The target was a metalloregulator ArsR/SmtB family transcription factor.

Target sequence: MFDPILLYKALSEQTRLKSLLLMQKQGELCVCDLMEALNLSQPKVSRHLAELRKHGLVLDERRGKWVYYRINPALPAWVKQVLEITLDHNWSLVEHELQIIKGKSCSNEVNK

Starting minibinder: QNYLPLSIEKVPFSEIRAKVVELLGDEFAEELVDIILSKVLAGEDFEREAKMSNGLVNMFLVEDGEFYASTYEEN

Here is the predicted structure of the unmutated complex.
């Protein structure tokens, strides 16, 4: 069970919303991808990712000197559908950021 | 610059001085603590990086009226 109030509180902040939508499209992203795409310092990105991780919305994985984030695959289907529908109908929120990520090689594969 | 994240903590106002002293030591913390406290009270954003001689990087963030201390491994 996932608390919908918790979900919508997490989504009501621009950095967290954009980060989730970018992960939804790309599959997984490293902190450097998010820093560059969102034009934010590492502690700013990190505090929001920590909030998402604390509530079980994302998982992290350390691979060498990089930490990668992905949407938690154990989330209920309705939560994944909220993210999917949000991205599908609001592409313009992250269209520019997606182009920045595709132009770089520090993240996972851009065709995910 | 992308550092390896080791920890990040939201630090209550009453604990800010102790946390900054813990991370930087008394001598280097004094001026920074005063700045951080004034920024939190004023509701102003603030960010400072402190590279340590032991290969750690401490980053201090005031955003949305809250203080965060984070530690990273350089390179």
């Amino acid at each position: 069970m996932f608390d919908p109030i918790l979900l919508y509180k997490a989504l009501s902040e621009q950095t967290r919303l954009k980060s989730l939508l970018l992960m939804q499209k790309q599959g997984e992203l490293c902190v450097c991808d998010l820093m560059e795409a969102l034009n934010l310092s590492q502690p700013k990105v990190s505090r929001h990712l920590a909030e998402l991780r604390k509530h079980g919305l994302v998982l992290d994985e350390r691979r060498g000197k990089w930490v990668y984030y992905r949407i938690n695959p154990a989330l209920p289907a309705w939560v994944k559908q909220v993210l999917e529908i949000t991205l599908d109908h609001n592409w313009s929120l992250v269209e520019h950021e997606l182009q920045i990520i595709k132009g770089k090689s520090c993240s996972n594969e851009v065709n995910k | 610059q992308n550092y390896l994240p080791l920890s990040i903590e939201k630090v209550p106002f009453s604990e800010i001085r102790a946390k900054v002293v813990e991370l930087l030591g008394d001598e280097f913390a004094e001026e920074l603590v005063d700045i951080i406290l004034s920024k939190v009270l004023a509701g102003e954003d603030f960010e400072r990086e402190a590279k340590m001689s032991n290969g750690l990087v401490n980053m201090f963030l005031v955003e949305d009226g809250e203080f965060y201390a984070s530690t990273y491994e350089e390179n």

Every structure and every effect on binding described here was computed, and none was measured.

## Phenylalanine at position 68

The first mutant carried phenylalanine in place of the binder's Tyr68, a fourth-strand residue that lay against the target's Arg47 and hydrogen-bonded to it. Predicted affinity was higher, and the mutant replaced the starting design as the reference, the design on which further mutations were made and judged. The ring stayed against Arg47 without the hydrogen bond, while the binder's Glu66 gained a salt bridge to that arginine. Removing the hydroxyl may have freed the arginine for a charged partner.

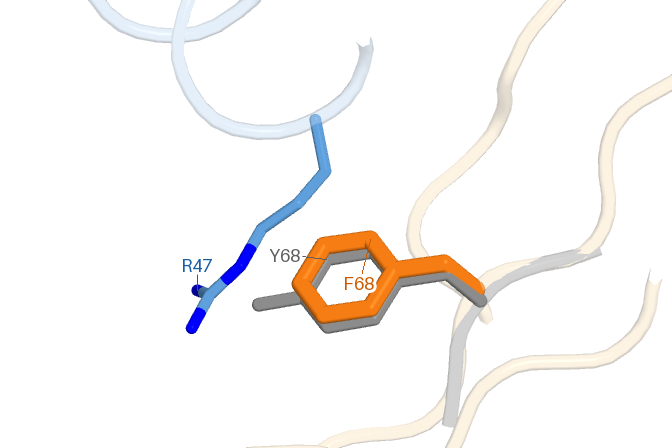
Phenylalanine (orange) in place of the binder's Tyr68 (gray), with the target's Arg47 in blue. Throughout, dashed lines are the polar contacts of just the one model drawn; some don't hold up in repeat predictions, and the text doesn't count them.

## Aspartate at position 73

Aspartate was put in place of Glu73, which grazed the target's Arg62 from the binder's fourth strand. The result was a large predicted loss. Asp73 had no lasting contact, and the binder shifted, giving up contacts with the target's Cys32 and Gln42. The target's Pro43 exchanged the binder's Glu47 for Ile8, and the binder's Asp45 paired with the target's Lys44. Why so peripheral a mutation moved the binder was unclear.

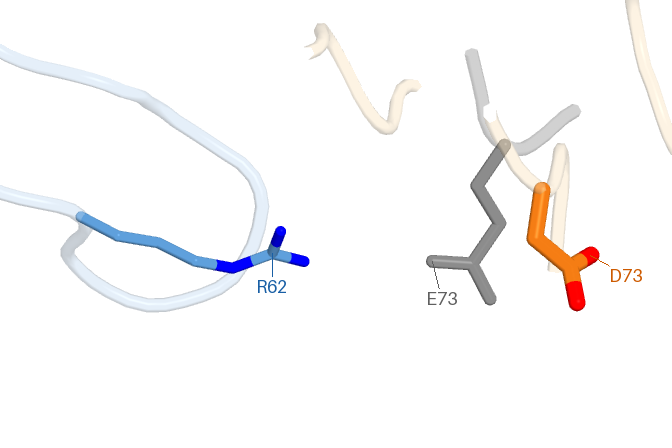
Aspartate in place of Glu73, with the target's Arg62.

## Proline at position 27

In the binder's second helix, proline stood in place of Glu27, which had no persistent contact with the target. Predicted affinity was essentially unchanged, and the mutation was not kept. The proline also stayed clear of the target. A salt bridge appeared between the binder's Glu73 and the target's Arg62, without evident net benefit.

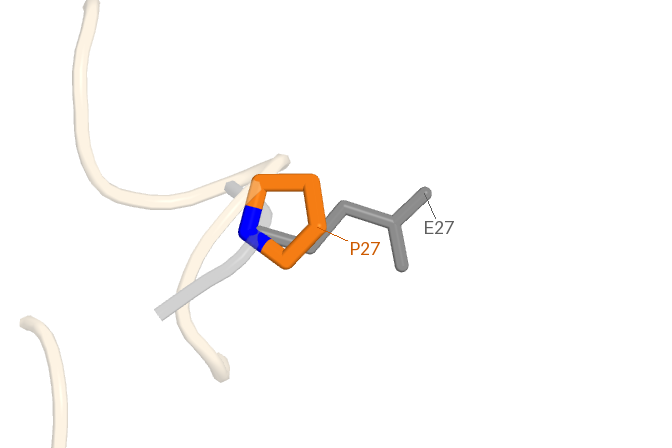
Proline in place of Glu27, with no target residue near enough to draw.

## Lysine at position 31

Lysine in place of Glu31 reversed a charge on the same helix, at another site lacking a steady partner on the target. By the model, this mutant was about as likely to bind as the reference, which was retained. Lys31 found no partner either, so the charge was probably too remote to matter.

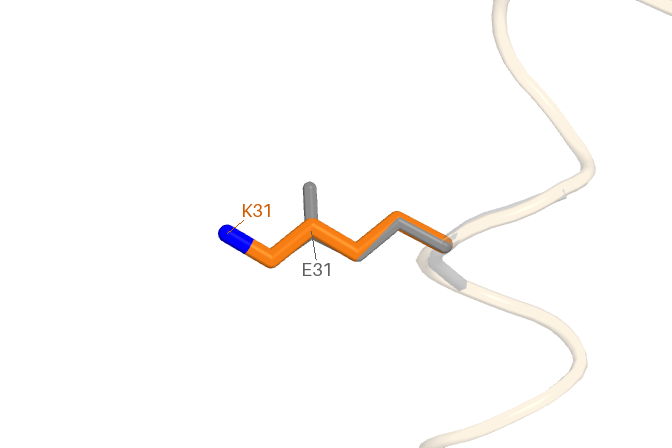
Lysine in place of Glu31, with no target residue within drawing range.

## Valine at position 2

Near the binder's amino terminus, valine was introduced in place of Asn2, a loop residue resting on the target's Cys32 and Trp66. This mutant was predicted to bind better and became the reference. Val2 kept both neighbors and also reached the target's Met35. These sulfur-containing and aromatic side chains formed a largely nonpolar patch, which presumably suited a hydrocarbon better than an amide that is costly to strip of water.

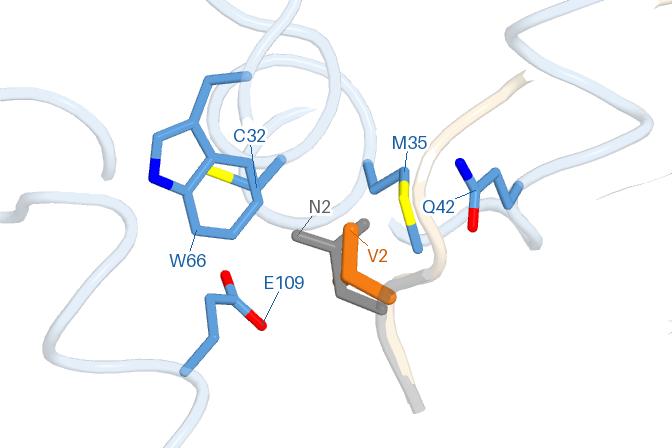
Valine in place of Asn2, with the target's Cys32, Met35, Gln42, Trp66 and Glu109.

## Leucine at position 8

The next mutant had leucine in place of Ile8, which sat in the binder's first strand against the target's Ser46 and Arg47. Its predicted affinity was much lower. Leu8 held on to Arg47 but traded Ser46 for the target's Pro43, and the binder's Asp45 formed a salt bridge with the target's Lys44. Since the two side chains are isomers, shape was the likely cause: isoleucine branches nearer the backbone, which favors strands and may have fitted this helical surface more closely.

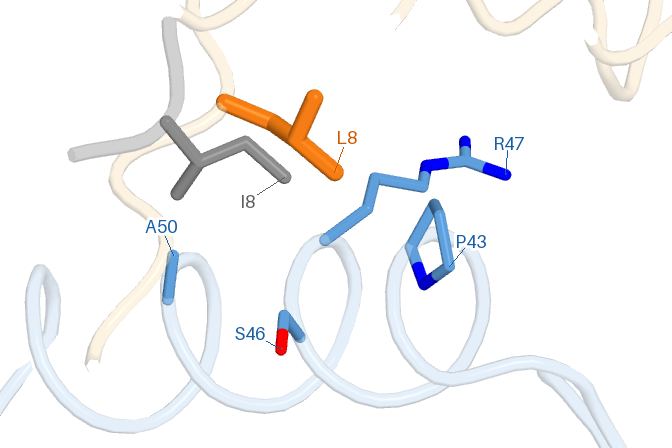
Leucine in place of Ile8, with the target's Pro43, Ser46, Arg47 and Ala50.

## Valine at position 3

Valine was tried in place of Tyr3, a binder loop residue joined to the target's Gln42 by a backbone hydrogen bond. The model made this mutant far less likely to bind. The bond was gone, and Val3 only brushed the target's Gln42, Lys65 and Val67. The binder's Leu4 and Pro5 also came away from the target's Arg62 and Val67, respectively. A side chain can influence the path of its backbone, and valine may have pulled this whole segment out of position.

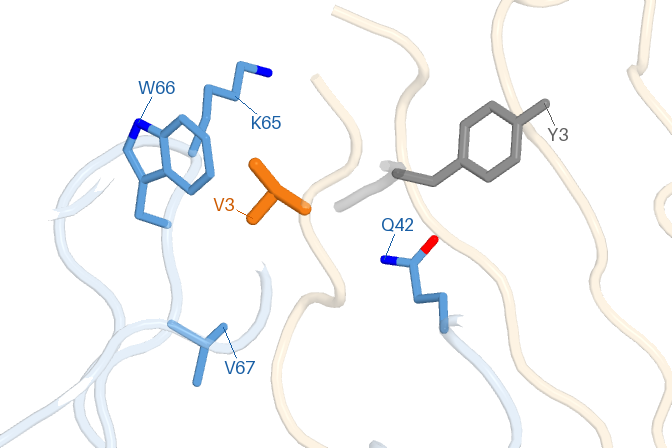
Valine in place of Tyr3, with the target's Gln42, Lys65, Trp66 and Val67.

## Threonine at position 63

The binder's third strand received threonine in place of Glu63, which lay along the target's Lys44 and Arg47 and formed a salt bridge with the latter. A large predicted loss followed. Thr63 still touched Arg47, but the salt bridge and the Lys44 contact were missing. A short, neutral side chain apparently lacked both the reach and the charge for this basic patch.

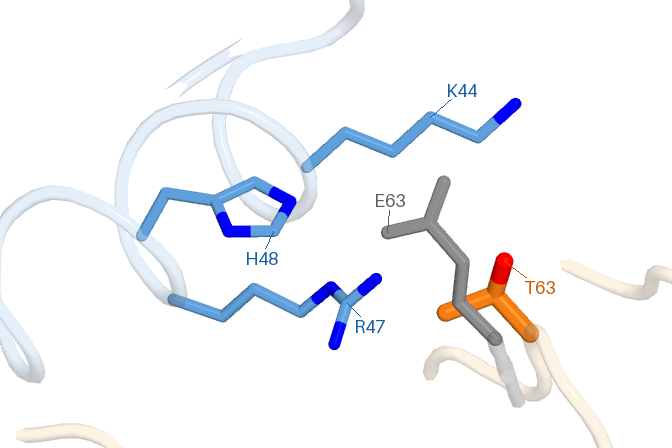
Threonine in place of Glu63, with the target's Lys44, Arg47 and His48.

## Tryptophan at position 8

Tryptophan in place of the binder's Ile8 put a large ring system where isoleucine had met the target's Ser46 and Arg47. The mutant was predicted to bind worse. Trp8 touched both residues and the target's Pro43, and hydrogen-bonded to Ser46. The binder moved, its Asp45 pairing with the target's Lys44 and its Glu63 hydrogen-bonding to the target's His48. However, its Val2 left the target's Cys32 and Met35, and its Tyr3 lost the bond to the target's Gln42. Making room for the indole seemed to cost more at the amino-terminal loop than the new contacts repaid.

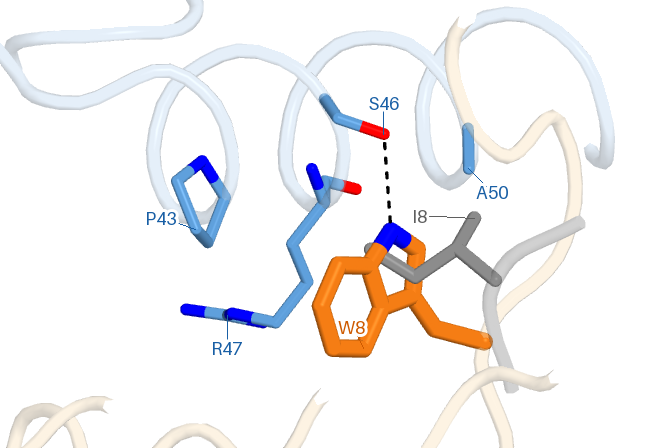
Tryptophan in place of Ile8, with the target's Pro43, Ser46, Arg47 and Ala50.

## Leucine at position 5

Leucine went in place of Pro5, a residue of the binder's first strand that leaned on the target's Val67. The mutation brought a predicted gain and joined Phe68 and Val2 in the reference. Leu5 lost the Val67 contact and only skimmed the target's Ser46 and Tyr69, so contacts did not explain the result. Possibly the strand benefited from a freer backbone with an amide hydrogen, while the side chain remained nonpolar.

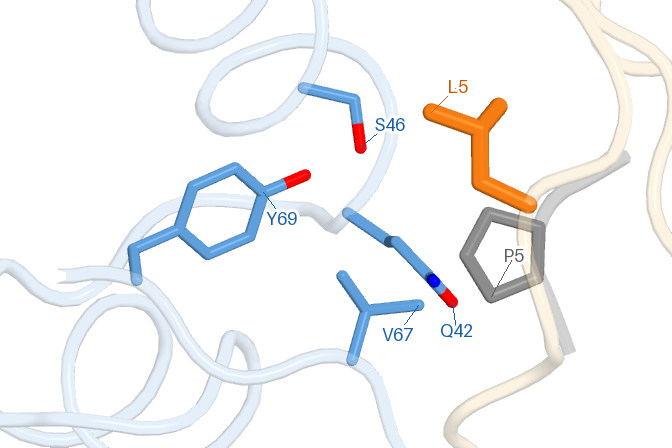
Leucine in place of Pro5, with the target's Gln42, Ser46, Val67 and Tyr69.

## Tryptophan at position 63

This mutant bore tryptophan in place of the binder's Glu63, which in the reference touched the target's Lys44 and formed an ion pair with its Arg47. It was much less likely to bind, by the model. No reliable arrangement of the complex emerged, so its contacts could not be read. Loss of the negative charge, perhaps aggravated by bulk, was a plausible cause.

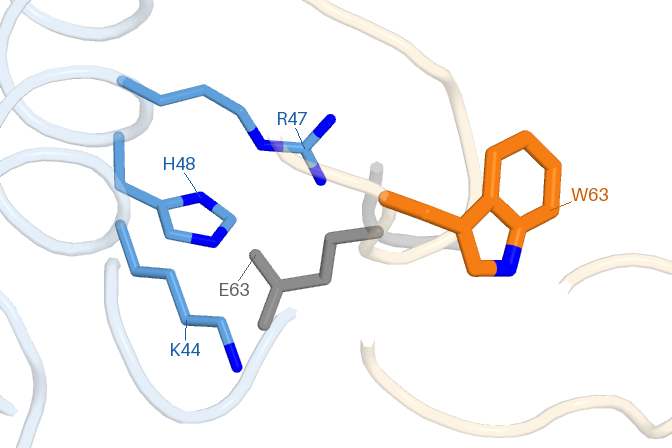
Tryptophan in place of Glu63, with the target's Lys44, Arg47 and His48.

## Tyrosine at position 63

Tyrosine in place of Glu63 offered a smaller aromatic group to the glutamate's partners on the target, Lys44 and Arg47. Predicted affinity was far lower. Tyr63 lay against both but could form no salt bridge, and the binder's neighboring Asp64 lost its own bridge to Arg47. With threonine, tryptophan and tyrosine all faring poorly despite their different shapes, the missing carboxylate was the simplest explanation.

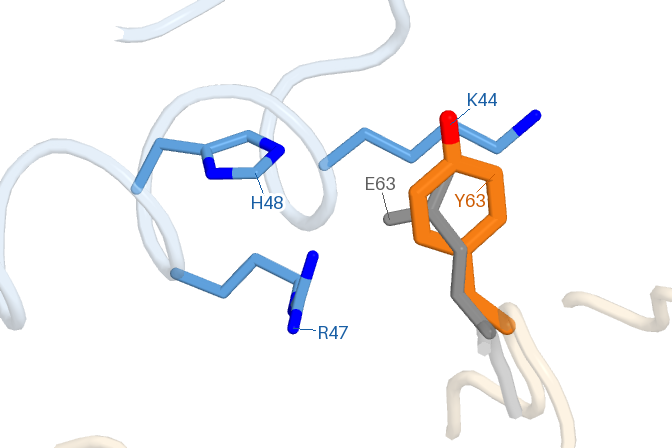
Tyrosine in place of Glu63, with the target's Lys44, Arg47 and His48.

## Aspartate at position 68

Aspartate was set in place of the binder's Phe68, whose ring rested on the target's Arg47. The mutant was predicted to bind much worse, and it could not be placed on the target with confidence. Although an acid can pair with arginine, the binder's Glu63, Asp64 and Glu66 already did so. Another may have crowded like charges together while removing the flat surface that both tyrosine and phenylalanine had supplied.

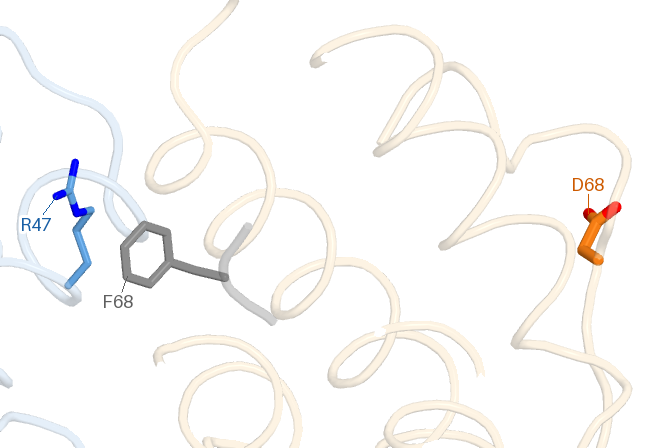
Aspartate in place of Phe68, overlaid on the reference's pose, with the target's Arg47.

## Asparagine at position 5

Asparagine in place of the binder's Leu5 put a polar group of similar size where leucine had lightly met the target's Ser46 and Tyr69. The predicted loss was large. Asn5 made no sustained contact with the target, a difference too small to account for the outcome. Evidently the absence of proline was not enough at this site, and leucine's nonpolar character or its greater ease in a strand may have mattered.

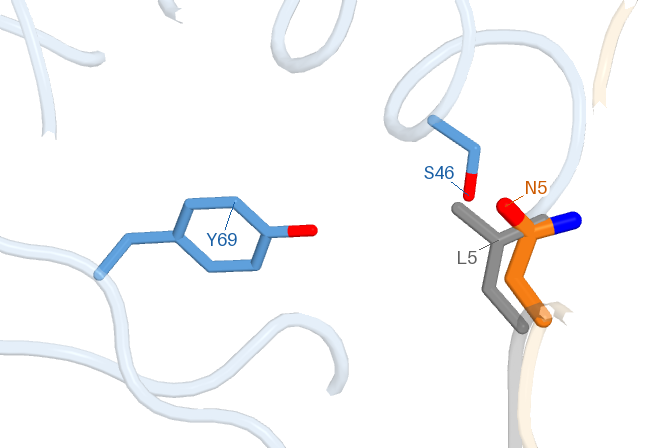
Asparagine in place of Leu5, with the target's Ser46 and Tyr69.

## Arginine at position 73

Arginine was put in place of the binder's Glu73, which by now formed a salt bridge with the target's Arg62. Predicted affinity hardly moved, and the reference stood. Arg73 lost the bridge and settled on no other target residue. The ion pair probably contributed little, as is common where water competes for both charges.

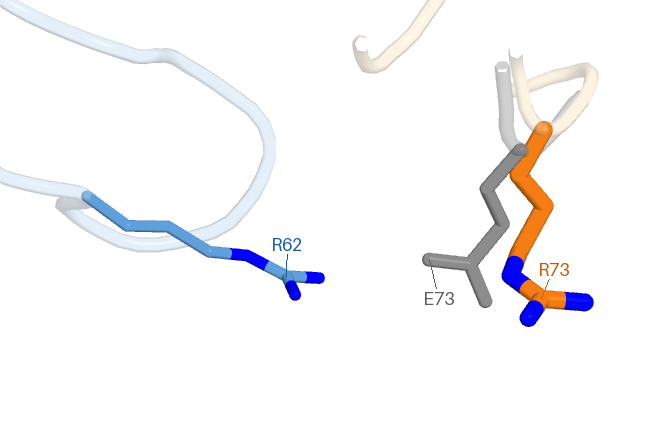
Arginine in place of Glu73, with the target's Arg62.

## Histidine at position 47

In the binder's second strand, histidine stood in place of Glu47, which hydrogen-bonded to the target's Ser41 and lay against its Pro43. By the model, binding became far less likely. His47 preserved the Pro43 contact but not the hydrogen bond. That pointed to the bond with Ser41 as the valuable feature, one that a shorter, stiffer side chain perhaps could not reproduce.

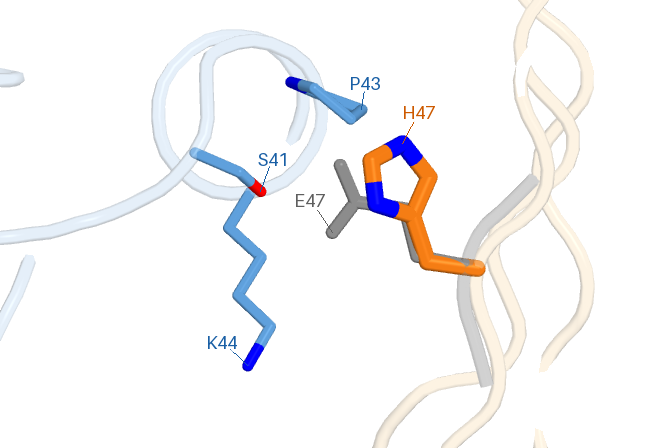
Histidine in place of Glu47, with the target's Ser41, Pro43 and Lys44.

## Histidine at position 3

Histidine was tried in place of the binder's Tyr3, the loop residue with a backbone hydrogen bond to the target's Gln42. The mutant was predicted to bind about as well as the reference and was not adopted. Unlike valine, histidine preserved the bond. Either aromatic side chain, being unbranched at the beta carbon, seemed to permit the necessary backbone shape.

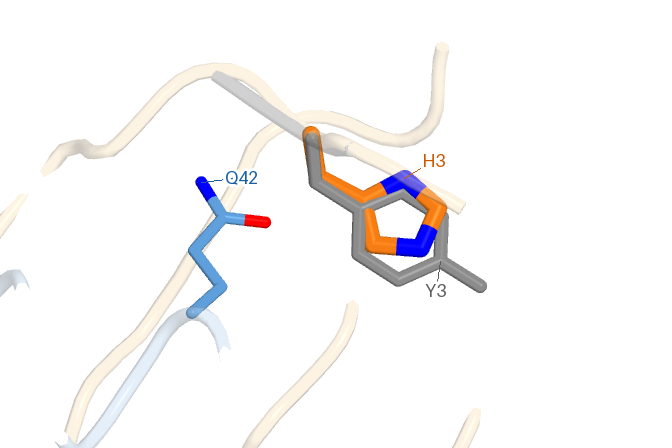
Histidine in place of Tyr3, with the target's Gln42.

## Methionine at position 72

The binder's fourth strand took methionine in place of Tyr72, whose side chain adjoined the target's Gln42. Predicted affinity was lower. Met72 touched both Gln42 and the target's Pro43, while the binder's Glu73 lost its salt bridge to the target's Arg62. Because that bridge had appeared dispensable, the likelier cause was the exchange of a rigid ring for a flexible chain.

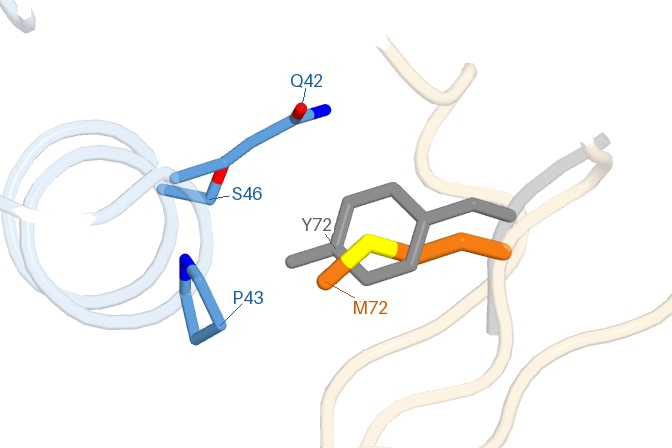
Methionine in place of Tyr72, with the target's Gln42, Pro43 and Ser46.

## Aspartate at position 73, revisited

Aspartate in place of the binder's Glu73 was tested again, now in a reference that carried Val2 and Leu5 and whose glutamate paired with the target's Arg62. There was no appreciable predicted gain or loss, and glutamate was retained. Asp73 again lacked a stable contact, but the earlier shift of the binder did not recur. The intervening mutations may have anchored it more securely, a reminder that a mutation's effect can depend on its background.

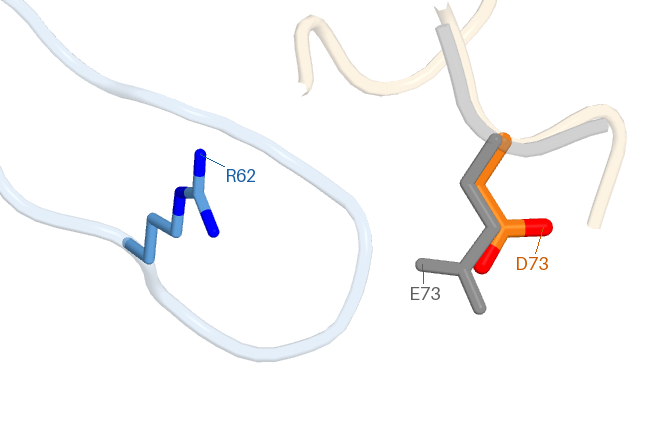
Aspartate in place of Glu73 in the later reference, with the target's Arg62.

## The resulting design

The best design combined valine in place of Asn2, leucine in place of Pro5 and phenylalanine in place of Tyr68. It was predicted to bind far better than the starting minibinder, and its interface was modelled with confidence.

Final sequence: QVYLLLSIEKVPFSEIRAKVVELLGDEFAEELVDIILSKVLAGEDFEREAKMSNGLVNMFLVEDGEFFASTYEEN

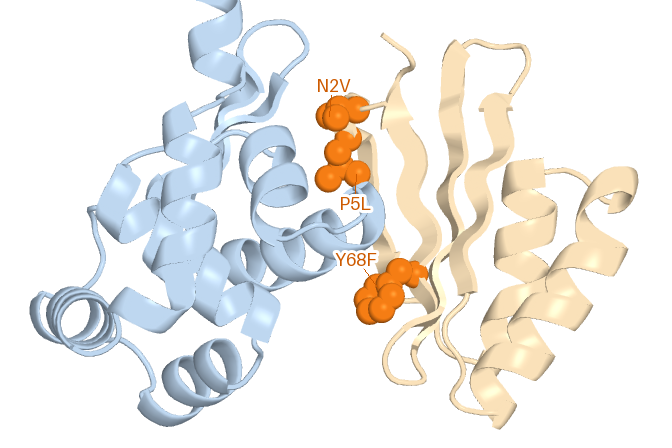
The whole final complex, with the target in pale blue, the binder in pale orange and the side chains that differ from the start as orange spheres.

The predictions favored a binder that surrounded the target's Arg47 with acids at positions 63, 64 and 66 and an aromatic ring, preferably phenylalanine, at 68. Along the target's stretch from Ser41 to Arg47, they favored the binder's Glu47 for its hydrogen bond, Ile8 for its shape and Tyr72 for its ring, with the untested Met59 and Leu61 adding nonpolar contact. Near the binder's amino terminus, they preferred valine at 2 against the target's Cys32, Met35 and Trp66, tyrosine or histidine at 3 to keep the backbone bond to the target's Gln42, and leucine at 5.

Binder positions 27 and 31 tolerated the mutations tried, as did 73 in the final background. The changes to avoid, by the model, were a neutral residue at 63, aspartate at 68, histidine at 47, leucine or tryptophan at 8, valine at 3, asparagine at 5 and methionine at 72.